The target was 3-dehydroquinate dehydratase from Paracoccaceae.

Target sequence: MLGYIHTADRGVPNAVLAEVAAMLTAQGLCVTGLIQVRAPGEGAHPCDMDLKCLPDGPAFPIAQQLGRGSRGCRMDVAALETGVAYVEAQIAAGADVFILNKFGAQEAQGRGFRAAIGRALERGIPTLTVVNPLNLDAFRDFSDGLGEMVPAETEAILAWVAGARGAG

Starting nanobody binder, numbered sequentially along the chain: QVQLQESGGGLVQAGGSLRLSCAASGSFFRIIETGWYRQAPGKQRELLASIISNGSTSYADSVKDRFTISRDNAKNTVYLQINSLKPEDTAVYYCNSLVLVSRSDVELYWGQGTQVTVSS

The predicted pose of the binder on its target:
């Protein structure tokens, strides 16, 4: 079962997924995947963001500013691949749920976590991600239209996960 | 900003007990989860116990009979009661918290660590 959250509201879906992951883990489920965390501190650049591997895996920087005064960020692809390796090992070990904070440009281009999503689905692992408007067409092509939209609400996501686990 | 301050470590005889504290201060919307970890010399950091916002707890099998995690919401403090201590429990103990600092921003904070030394 593949679920996705689609909204222009940046950040709120990631925060909801962080709460959901904690709640599922407290229920005794093996949750794998990623949430986005900000680097602590008021002086941090907007691109200073980390990915935290679930459930208790490492956090690592994933985006870098392109230069002083630039609004652009660059993805740290090597760090991303470290996260991919971590998540794929957890999927192979038998995770109960895969939560991916974003189906982004890397996944749209056939890289990043795209293969991990496929592996999780082959194993019957409920998989949930977030798709922004820029990547919706690529996501629909990837999923062959089979993804289910889920509201960015804790209760709705928990219900979806419970249903997806029962179906599979 | 959020700060985590650990306290309560020290030197204790085998069989003794300590209560470690992880006090959170600063501006935040909610603490999603707090975990206690330890790291002995030459070993990897290991998760011992965690507590989430609704009060649910989880424990590593190695410590579930001797350690208890709890929370005082009025003080924003998470405790780890560590009983029946053995020399093998000697380590630096760390807390971390996953914190919702606004409606949309999640941050991960670590404390500085507190040393626990168990003598035989």
């Amino acid at each position: 079962m593949l679920g996705y959250i689609h909204t222009a509201d940046r950040g709120v879906p990631n925060a909801v997924l962080a709460e959901v992951a904690a709640m599922l883990t407290a229920q005794g489920l093996c949750v794998t995947g990623l949430i986005q965390v900000r680097a602590p501190g008021e002086g941090a650049h907007p691109c200073d963001m980390d990915l935290k591997c679930l459930p208790d895996g490492p956090a690592f920087p994933i985006a870098q500013q392109l230069g002083r005064g630039s609004r652009g960020c660059r993805m740290d692809v090597a760090a991303l691949e470290t996260g991919v390796a971590y998540v794929e090992a957890q999927i192979a070990a038998g995770a109960d749920v895969f939560i991916l904070n974003k189906f982004g440009a890397q996944e749209a281009q056939g890289r990043g976590f795209r293969a991990a999503i496929g592996r999780a689905l082959e194993r019957g692992i409920p998989t949930l991600t977030v798709v922004n408007p820029l990547n919706l067409d690529a996501f629909r092509d990837f999923s062959d239209g089979l993804g289910e939209m889920v509201p960015a609400e804790t209760e709705a996501i928990l219900a979806w996960v419970a249903g997806a686990r029962g179906a599979g | 900003q959020v700060q985590l301050q650990e306290s309560g470590g020290g030197l204790v005889q085998a069989g003794g007990s300590l209560r470690l504290s992880c006090a959170a201060s600063g501006s935040f919307f909610r603490i999603i989860e707090t975990g206690w970890y330890r790291q002995a010399p030459g070993k990897q950091r290991e998760l011992l116990a965690s507590i989430i916002s609704n009060g649910s707890t989880s424990y590593a099998d190695s410590v579930k009979d001797r350690f208890t995690i709890s929370r005082d919401n009025a003080k924003n403090t998470v405790y780890l009661q560590i009983n029946s201590l053995k020399p093998e429990d000697t380590a630096v103990y760390y807390c971390n918290s996953l914190v919702l600092v606004s409606r949309s921003d999640v941050e991960l904070y670590w404390g500085q660590g507190t040393q626990v030394t168990v003598s035989s």

All structures and binding effects reported here were predicted by computation, and none was measured.

## Variant 1

The binder edit p.Leu108Asn, in CDR3, was predicted to be very harmful. Leu108 had rested against Lys52 on a strand of the target, whereas the variant could not be placed on the target with confidence. Lysine has a long hydrocarbon stem beneath its charged tip, and the shorter, polar asparagine was probably a poor substitute for leucine beside it. The starting design remained the current lead.

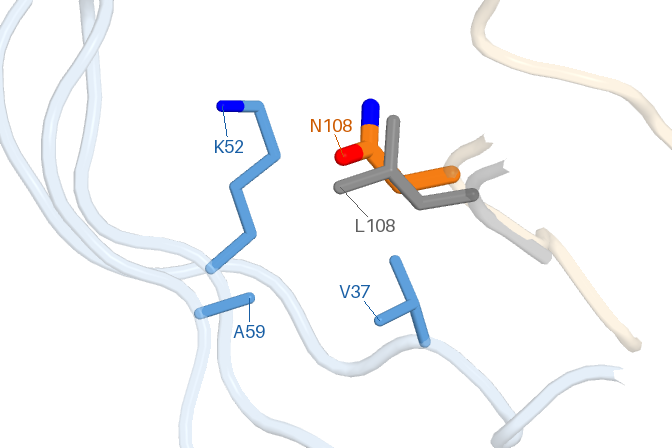
Binder edit p.Leu108Asn near target Val37, Lys52 and Ala59, with the old side chain in gray, the new one in orange and target residues in blue. In every panel, a dashed line is a polar contact in that particular model; only those that persist from model to model count as bonds in the text.

## Variant 2

In CDR1, p.Ile32Val was predicted to be harmless. The binder's Ile32 had lain against Ala18 and Glu19 on a target helix. Valine, one carbon smaller, reached only Glu19, while binder Leu100 gained a contact with target Ala15. Valine shares isoleucine's branch at the beta carbon, next to the backbone, which may have preserved enough of the fit. With no clear gain, the edit was not carried forward.

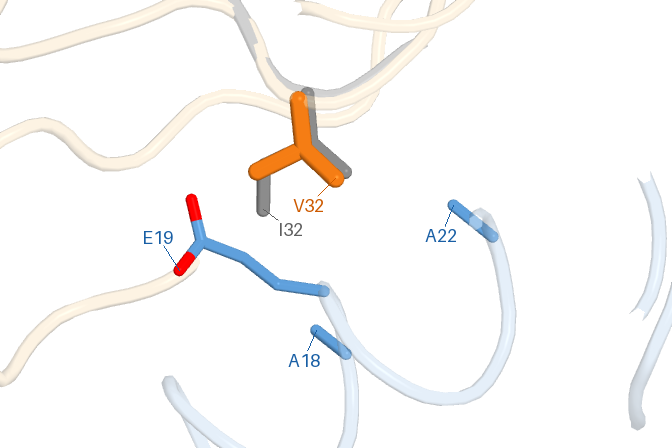
Binder edit p.Ile32Val beside target Ala18, Glu19 and Ala22.

## Variant 3

The calculation strongly disfavored p.Arg103Asp in CDR3. The binder's Arg103 had only grazed target Val12 and Ala15, yet with aspartate no reliable binding mode emerged. Such marginal contacts did not explain so large an effect. One possibility was that reversing the charge disturbed a loop that already carried the acidic Asp105 and Glu107. Arginine was retained.

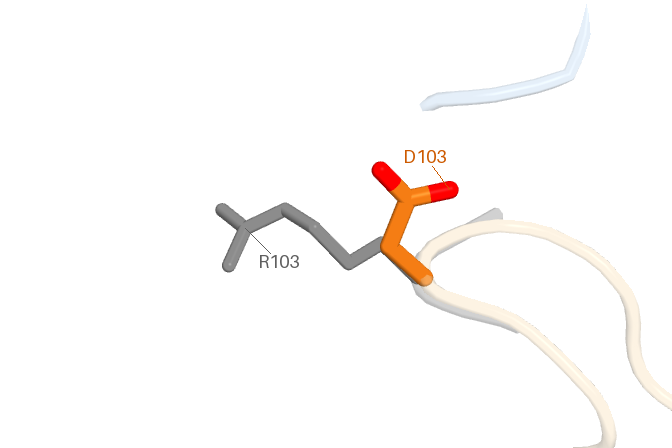
Binder edit p.Arg103Asp, with no target residue near enough to be drawn.

## Variant 4

The neighboring CDR3 edit, p.Ser104Glu, was computed to be unfavorable. The binder's Ser104 had sat against Gly11 and Val12 in a helical part of the target, and glutamate kept only the Val12 contact. Glycine has no side chain and lets a partner approach the backbone closely, so a small residue plausibly suited this spot better than a long, charged one. The current lead was unchanged.

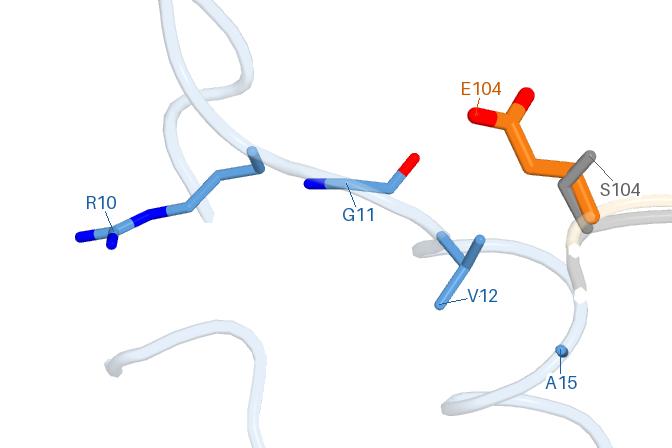
Binder edit p.Ser104Glu near target Arg10, Gly11, Val12 and Ala15.

## Variant 5

A large loss of binding was predicted for p.Arg30Phe in CDR1. The binder's Arg30 had formed a salt bridge with Glu19 on the target helix, and without it the modelled complex became uncertain. An uncharged aromatic ring cannot replace the charge pairing and hydrogen bonds that arginine offers a carboxylate, which was the likely cause. The edit was discarded.

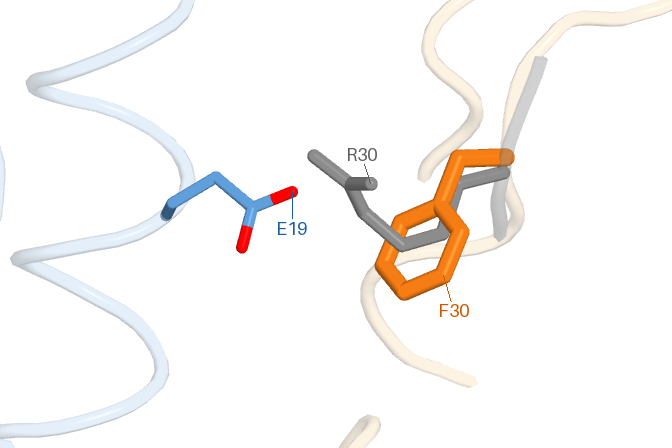
Binder edit p.Arg30Phe beside target Glu19, with the variant superimposed on the earlier design's pose.

## Variant 6

The CDR2 edit p.Ile52Val was predicted to strengthen binding. The binder's Ile52 had touched Ala22, Met23 and Ala26, a nonpolar patch on the target helix. Valine kept Ala22 and Met23 but no longer reached Ala26. Elsewhere, binder Glu33 came into contact with target Ala22, and binder Asn54 with target Met23. The smaller side chain may have let its neighbors settle closer to the helix while still covering the hydrophobic patch. This variant became the current lead.

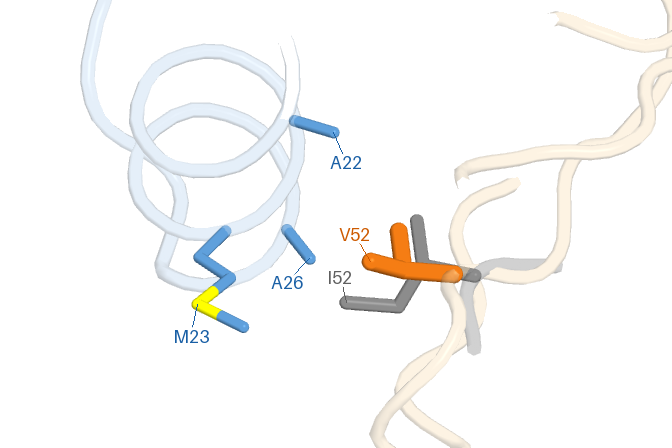
Binder edit p.Ile52Val facing target Ala22, Met23 and Ala26.

## Variant 7

The calculation was indifferent to p.Glu107Asp in CDR3. In the current lead, binder Glu107 touched target Arg38 and Pro40 and formed a salt bridge with Arg38. Aspartate preserved all of this, suggesting that the charge mattered more than the length of the side chain. In the binder's framework, Tyr37 gained a hydrogen bond to target Asp56, while Gln1 lost its contact and backbone hydrogen bond with target Gly41. The edit was not adopted.

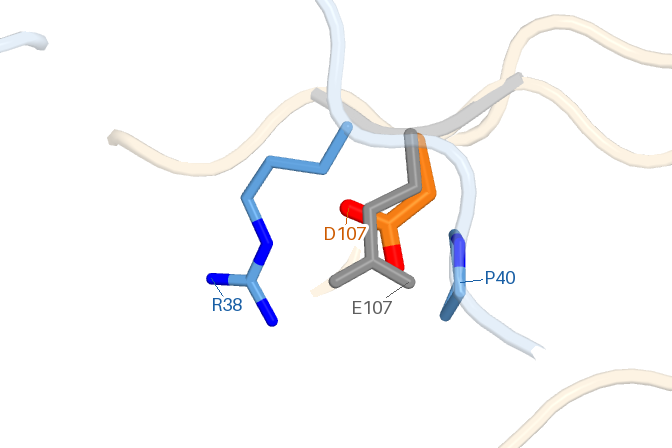
Binder edit p.Glu107Asp beside target Arg38 and Pro40.

## Variant 8

In CDR2, p.Ser58Arg was computed to be favorable. The binder's Ser58 had made no consistent contact with the target. Arginine extended to Thr25 on the target helix and formed a salt bridge with Asp56 in a target loop. Its length and positive charge apparently turned an unused position into a productive one. Binder Glu33 also came close to target Asp56, a potentially repulsive pairing that the new arginine may have helped to offset. This variant, carrying both p.Ile52Val and p.Ser58Arg, became the current lead.

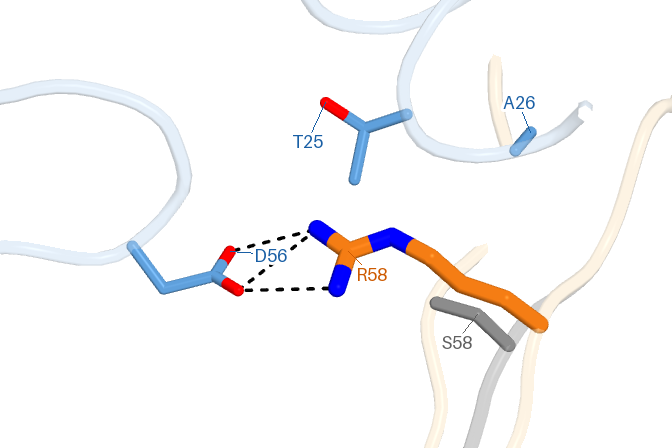
Binder edit p.Ser58Arg near target Thr25, Ala26 and Asp56.

## Variant 9

The CDR1 edit p.Ile32Leu was predicted to weaken binding greatly. Leucine kept isoleucine's contact with target Ala18 but lost the one with Glu19. Other contacts disappeared too: binder Val52 with target Met23, binder Leu108 with target Lys52, and binder Gln1 with target Gly41. Leucine matches isoleucine in size but branches farther from the backbone. Since valine had been tolerated in the starting design, the position seemed to need a beta-branched shape, without which the binder may have shifted on the helix. Isoleucine stayed.

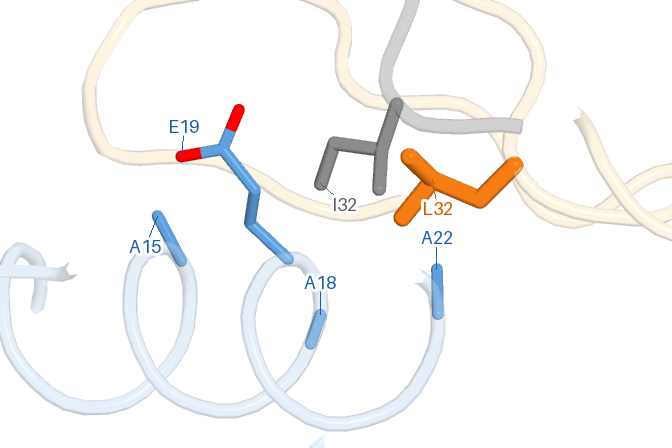
Binder edit p.Ile32Leu facing target Ala15, Ala18, Glu19 and Ala22.

## Variant 10

For p.Ser53Ala in CDR2, the computed effect was highly unfavorable. The binder's Ser53 had formed a hydrogen bond with target Glu19, whereas alanine, which lacks the hydroxyl, made no lasting target contact. Binder Glu33 also lost touch with target Ala22, and binder Val52 and Asn54 with target Met23. The hydrogen bond therefore appeared to hold the surrounding residues against the helix. The edit was not kept.

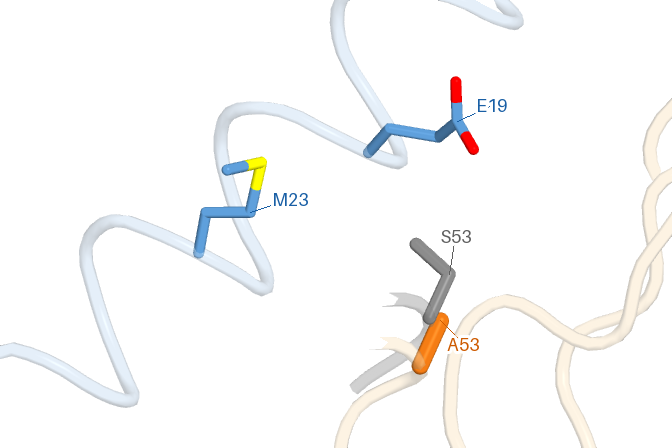
Binder edit p.Ser53Ala near target Glu19 and Met23.

## Variant 11

The CDR3 edit p.Val106Glu was strongly disfavored by the calculation. The binder's Val106 had nestled against target Ala15 while its backbone formed a hydrogen bond with the backbone of Arg38, so it engaged both a helix and a strand. With glutamate, no dependable complex was predicted. A charge in this nonpolar setting would be costly to strip of water, and the longer side chain may also have disrupted the backbone pairing. The current lead kept valine.

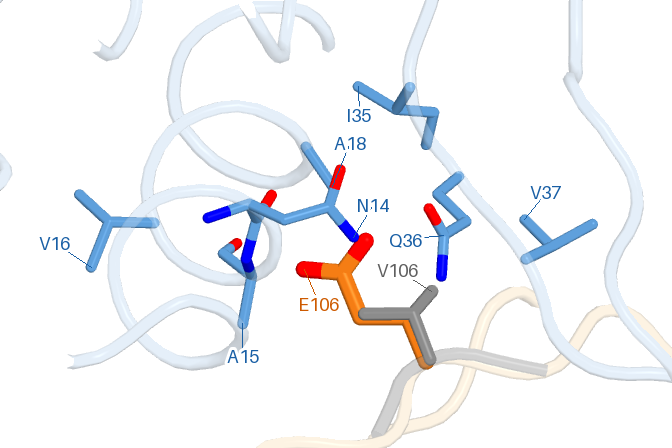
Binder edit p.Val106Glu, superimposed on the earlier design's pose, among target Asn14, Ala15, Val16, Ala18, Ile35, Gln36 and Val37.

## Variant 12

In CDR2, p.Ser56Ile was predicted to be harmful. The binder's Ser56 had only brushed target Ala26. Isoleucine made fuller contact with it, while binder Gln1 lost its contact with target Gly41. These changes did not readily account for the outcome, although a bulky, branched residue may have suited the loop less well than serine. The edit was set aside.

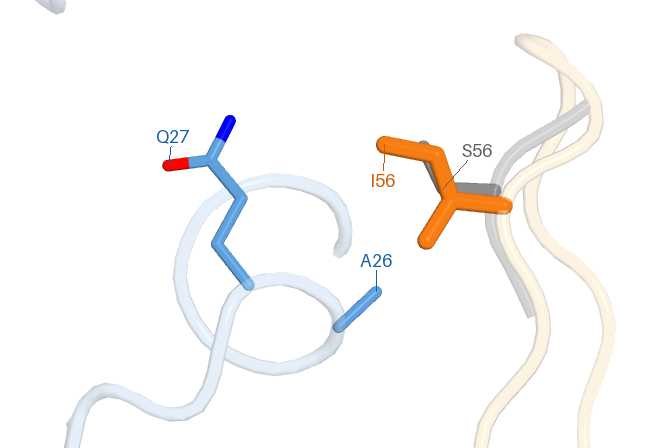
Binder edit p.Ser56Ile beside target Ala26 and Gln27.

## Variant 13

Weaker binding was predicted for p.Ser104Leu in CDR3. Leucine retained serine's contacts with target Gly11 and Val12, so no lost contact explained the decline. Both charged glutamate and nonpolar leucine had now fared worse at this binder position, which pointed to a preference for serine's small size or its hydroxyl. The current lead stood.

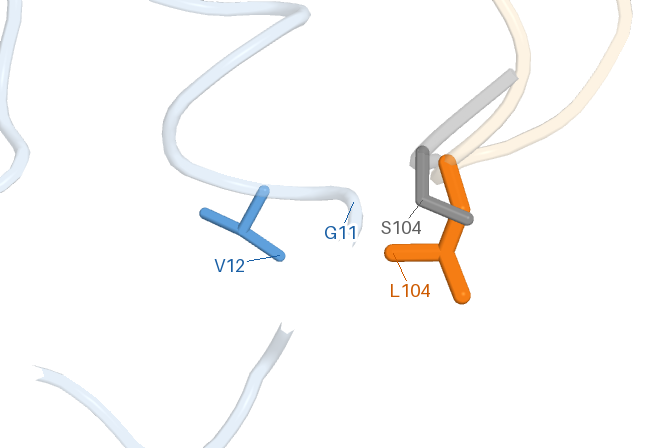
Binder edit p.Ser104Leu against target Gly11 and Val12.

## Variant 14

The CDR3 edit p.Glu107Asp, this time in the lead containing Arg58, was computed to be neutral. Aspartate maintained glutamate's contact and salt bridge with target Arg38, again suggesting that either acid could serve. Binder Gln1 lost its contact with target Gly41 at no evident cost. Glutamate was retained.

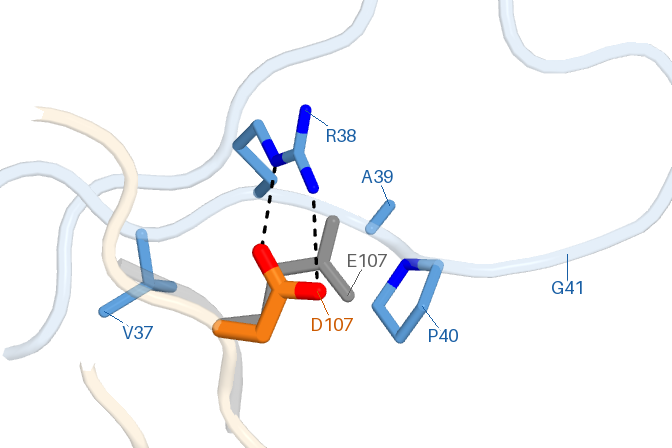
Binder edit p.Glu107Asp alongside target Val37, Arg38, Ala39, Pro40 and Gly41.

## Variant 15

Predicted binding was essentially unchanged by p.Arg103Lys in CDR3. Like arginine, lysine made only glancing contact with target Val12 and Ala15. Set against the large penalty for aspartate, this suggested that the position favored a long, positively charged side chain, though no direct charge partner on the target was evident. The edit was not carried forward.

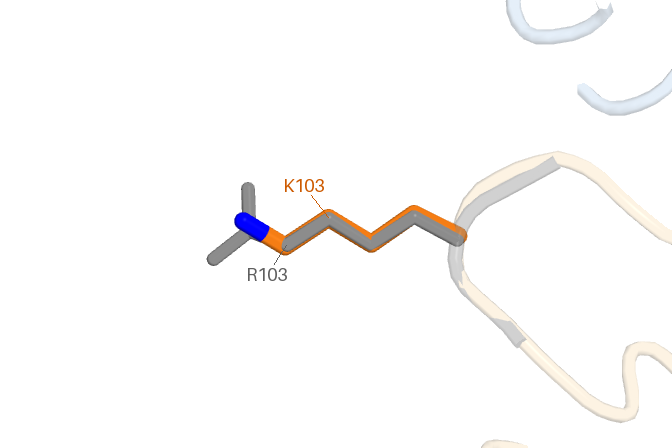
Binder edit p.Arg103Lys, with no target residue within drawing range.

## Variant 16

The edit p.Asp105Glu, also in CDR3, was predicted to be harmless. The binder's Asp105 had touched target Arg38 and formed a salt bridge with it, and glutamate did the same. The long, flexible arginine could presumably meet a carboxylate at either distance. The contact between binder Gln1 and target Gly41 was again lost without apparent penalty. The current lead did not change.

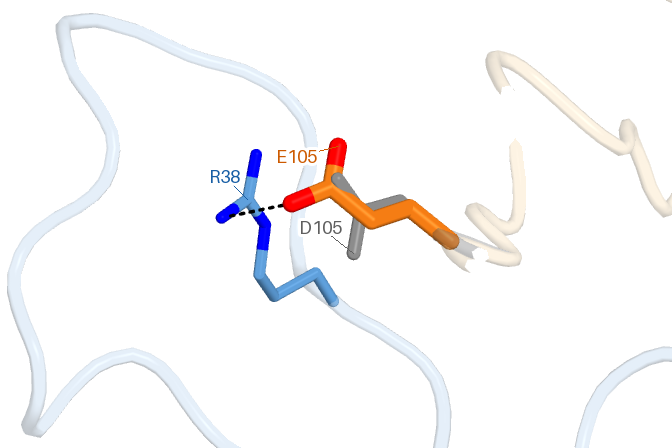
Binder edit p.Asp105Glu beside target Arg38.

## Variant 17

In CDR2, p.Thr57Ala was computed to be very unfavorable. Threonine and alanine both merely skimmed target Ala26, so direct contact did not explain the result. Binder Val52 traded target Met23 for Ala26, binder Val106 gained target Ala18, binder Gln1 left target Gly41, and binder Glu33 moved away from target Asp56. These scattered changes suggested that threonine, whose branched side chain favors an extended backbone, had supported the shape of CDR2 and thereby the binder's seating. The edit was discarded.

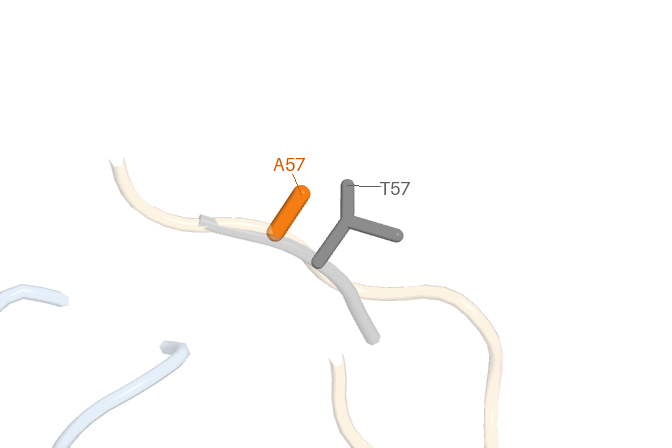
Binder edit p.Thr57Ala, with no target residue lying close enough to be shown.

## Final design and target preferences

The best design overall was variant 8, which combined p.Ile52Val and p.Ser58Arg. It was predicted to bind much more strongly than the starting design, and its interface was modelled with confidence.

Final sequence: QVQLQESGGGLVQAGGSLRLSCAASGSFFRIIETGWYRQAPGKQRELLASIVSNGSTRYADSVKDRFTISRDNAKNTVYLQINSLKPEDTAVYYCNSLVLVSRSDVELYWGQGTQVTVSS

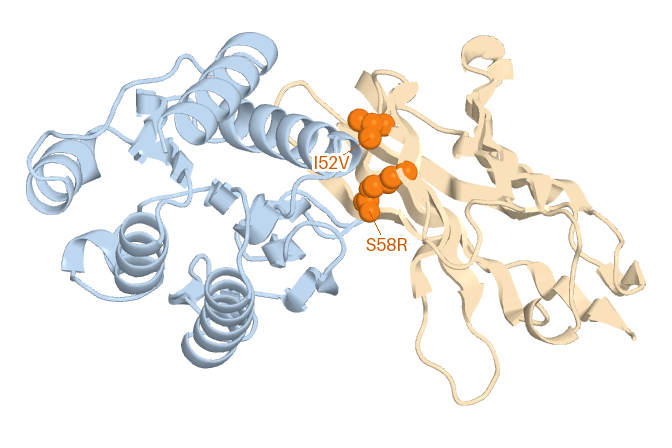
The final complex, with the target in pale blue, the binder in pale orange and the side chains that differ from the start as orange spheres.

Along the target helix, the predictions favored giving Glu19 both a positive partner, binder Arg30, and a hydroxyl, binder Ser53. The nonpolar surface from Ala18 to Met23 was best met by compact, beta-branched residues: isoleucine or valine at binder position 32, and valine at position 52. Arginine at binder position 58 was favored for reaching target Thr25 and Asp56.

In CDR3, the calculations supported acids of either length at positions 105 and 107 to pair with target Arg38. They preferred nonpolar Val106 by target Ala15, nonpolar Leu108 by target Lys52, and small Ser104 by target Gly11 and Val12. They also favored a basic residue at binder position 103 and threonine at 57, although both made little direct contact.

The changes the predictions argued against in the binder were removing the partners of target Glu19, placing an acid at 103 or 106, adding bulk at 56 or 104, and introducing leucine at 32, alanine at 57 or asparagine at 108.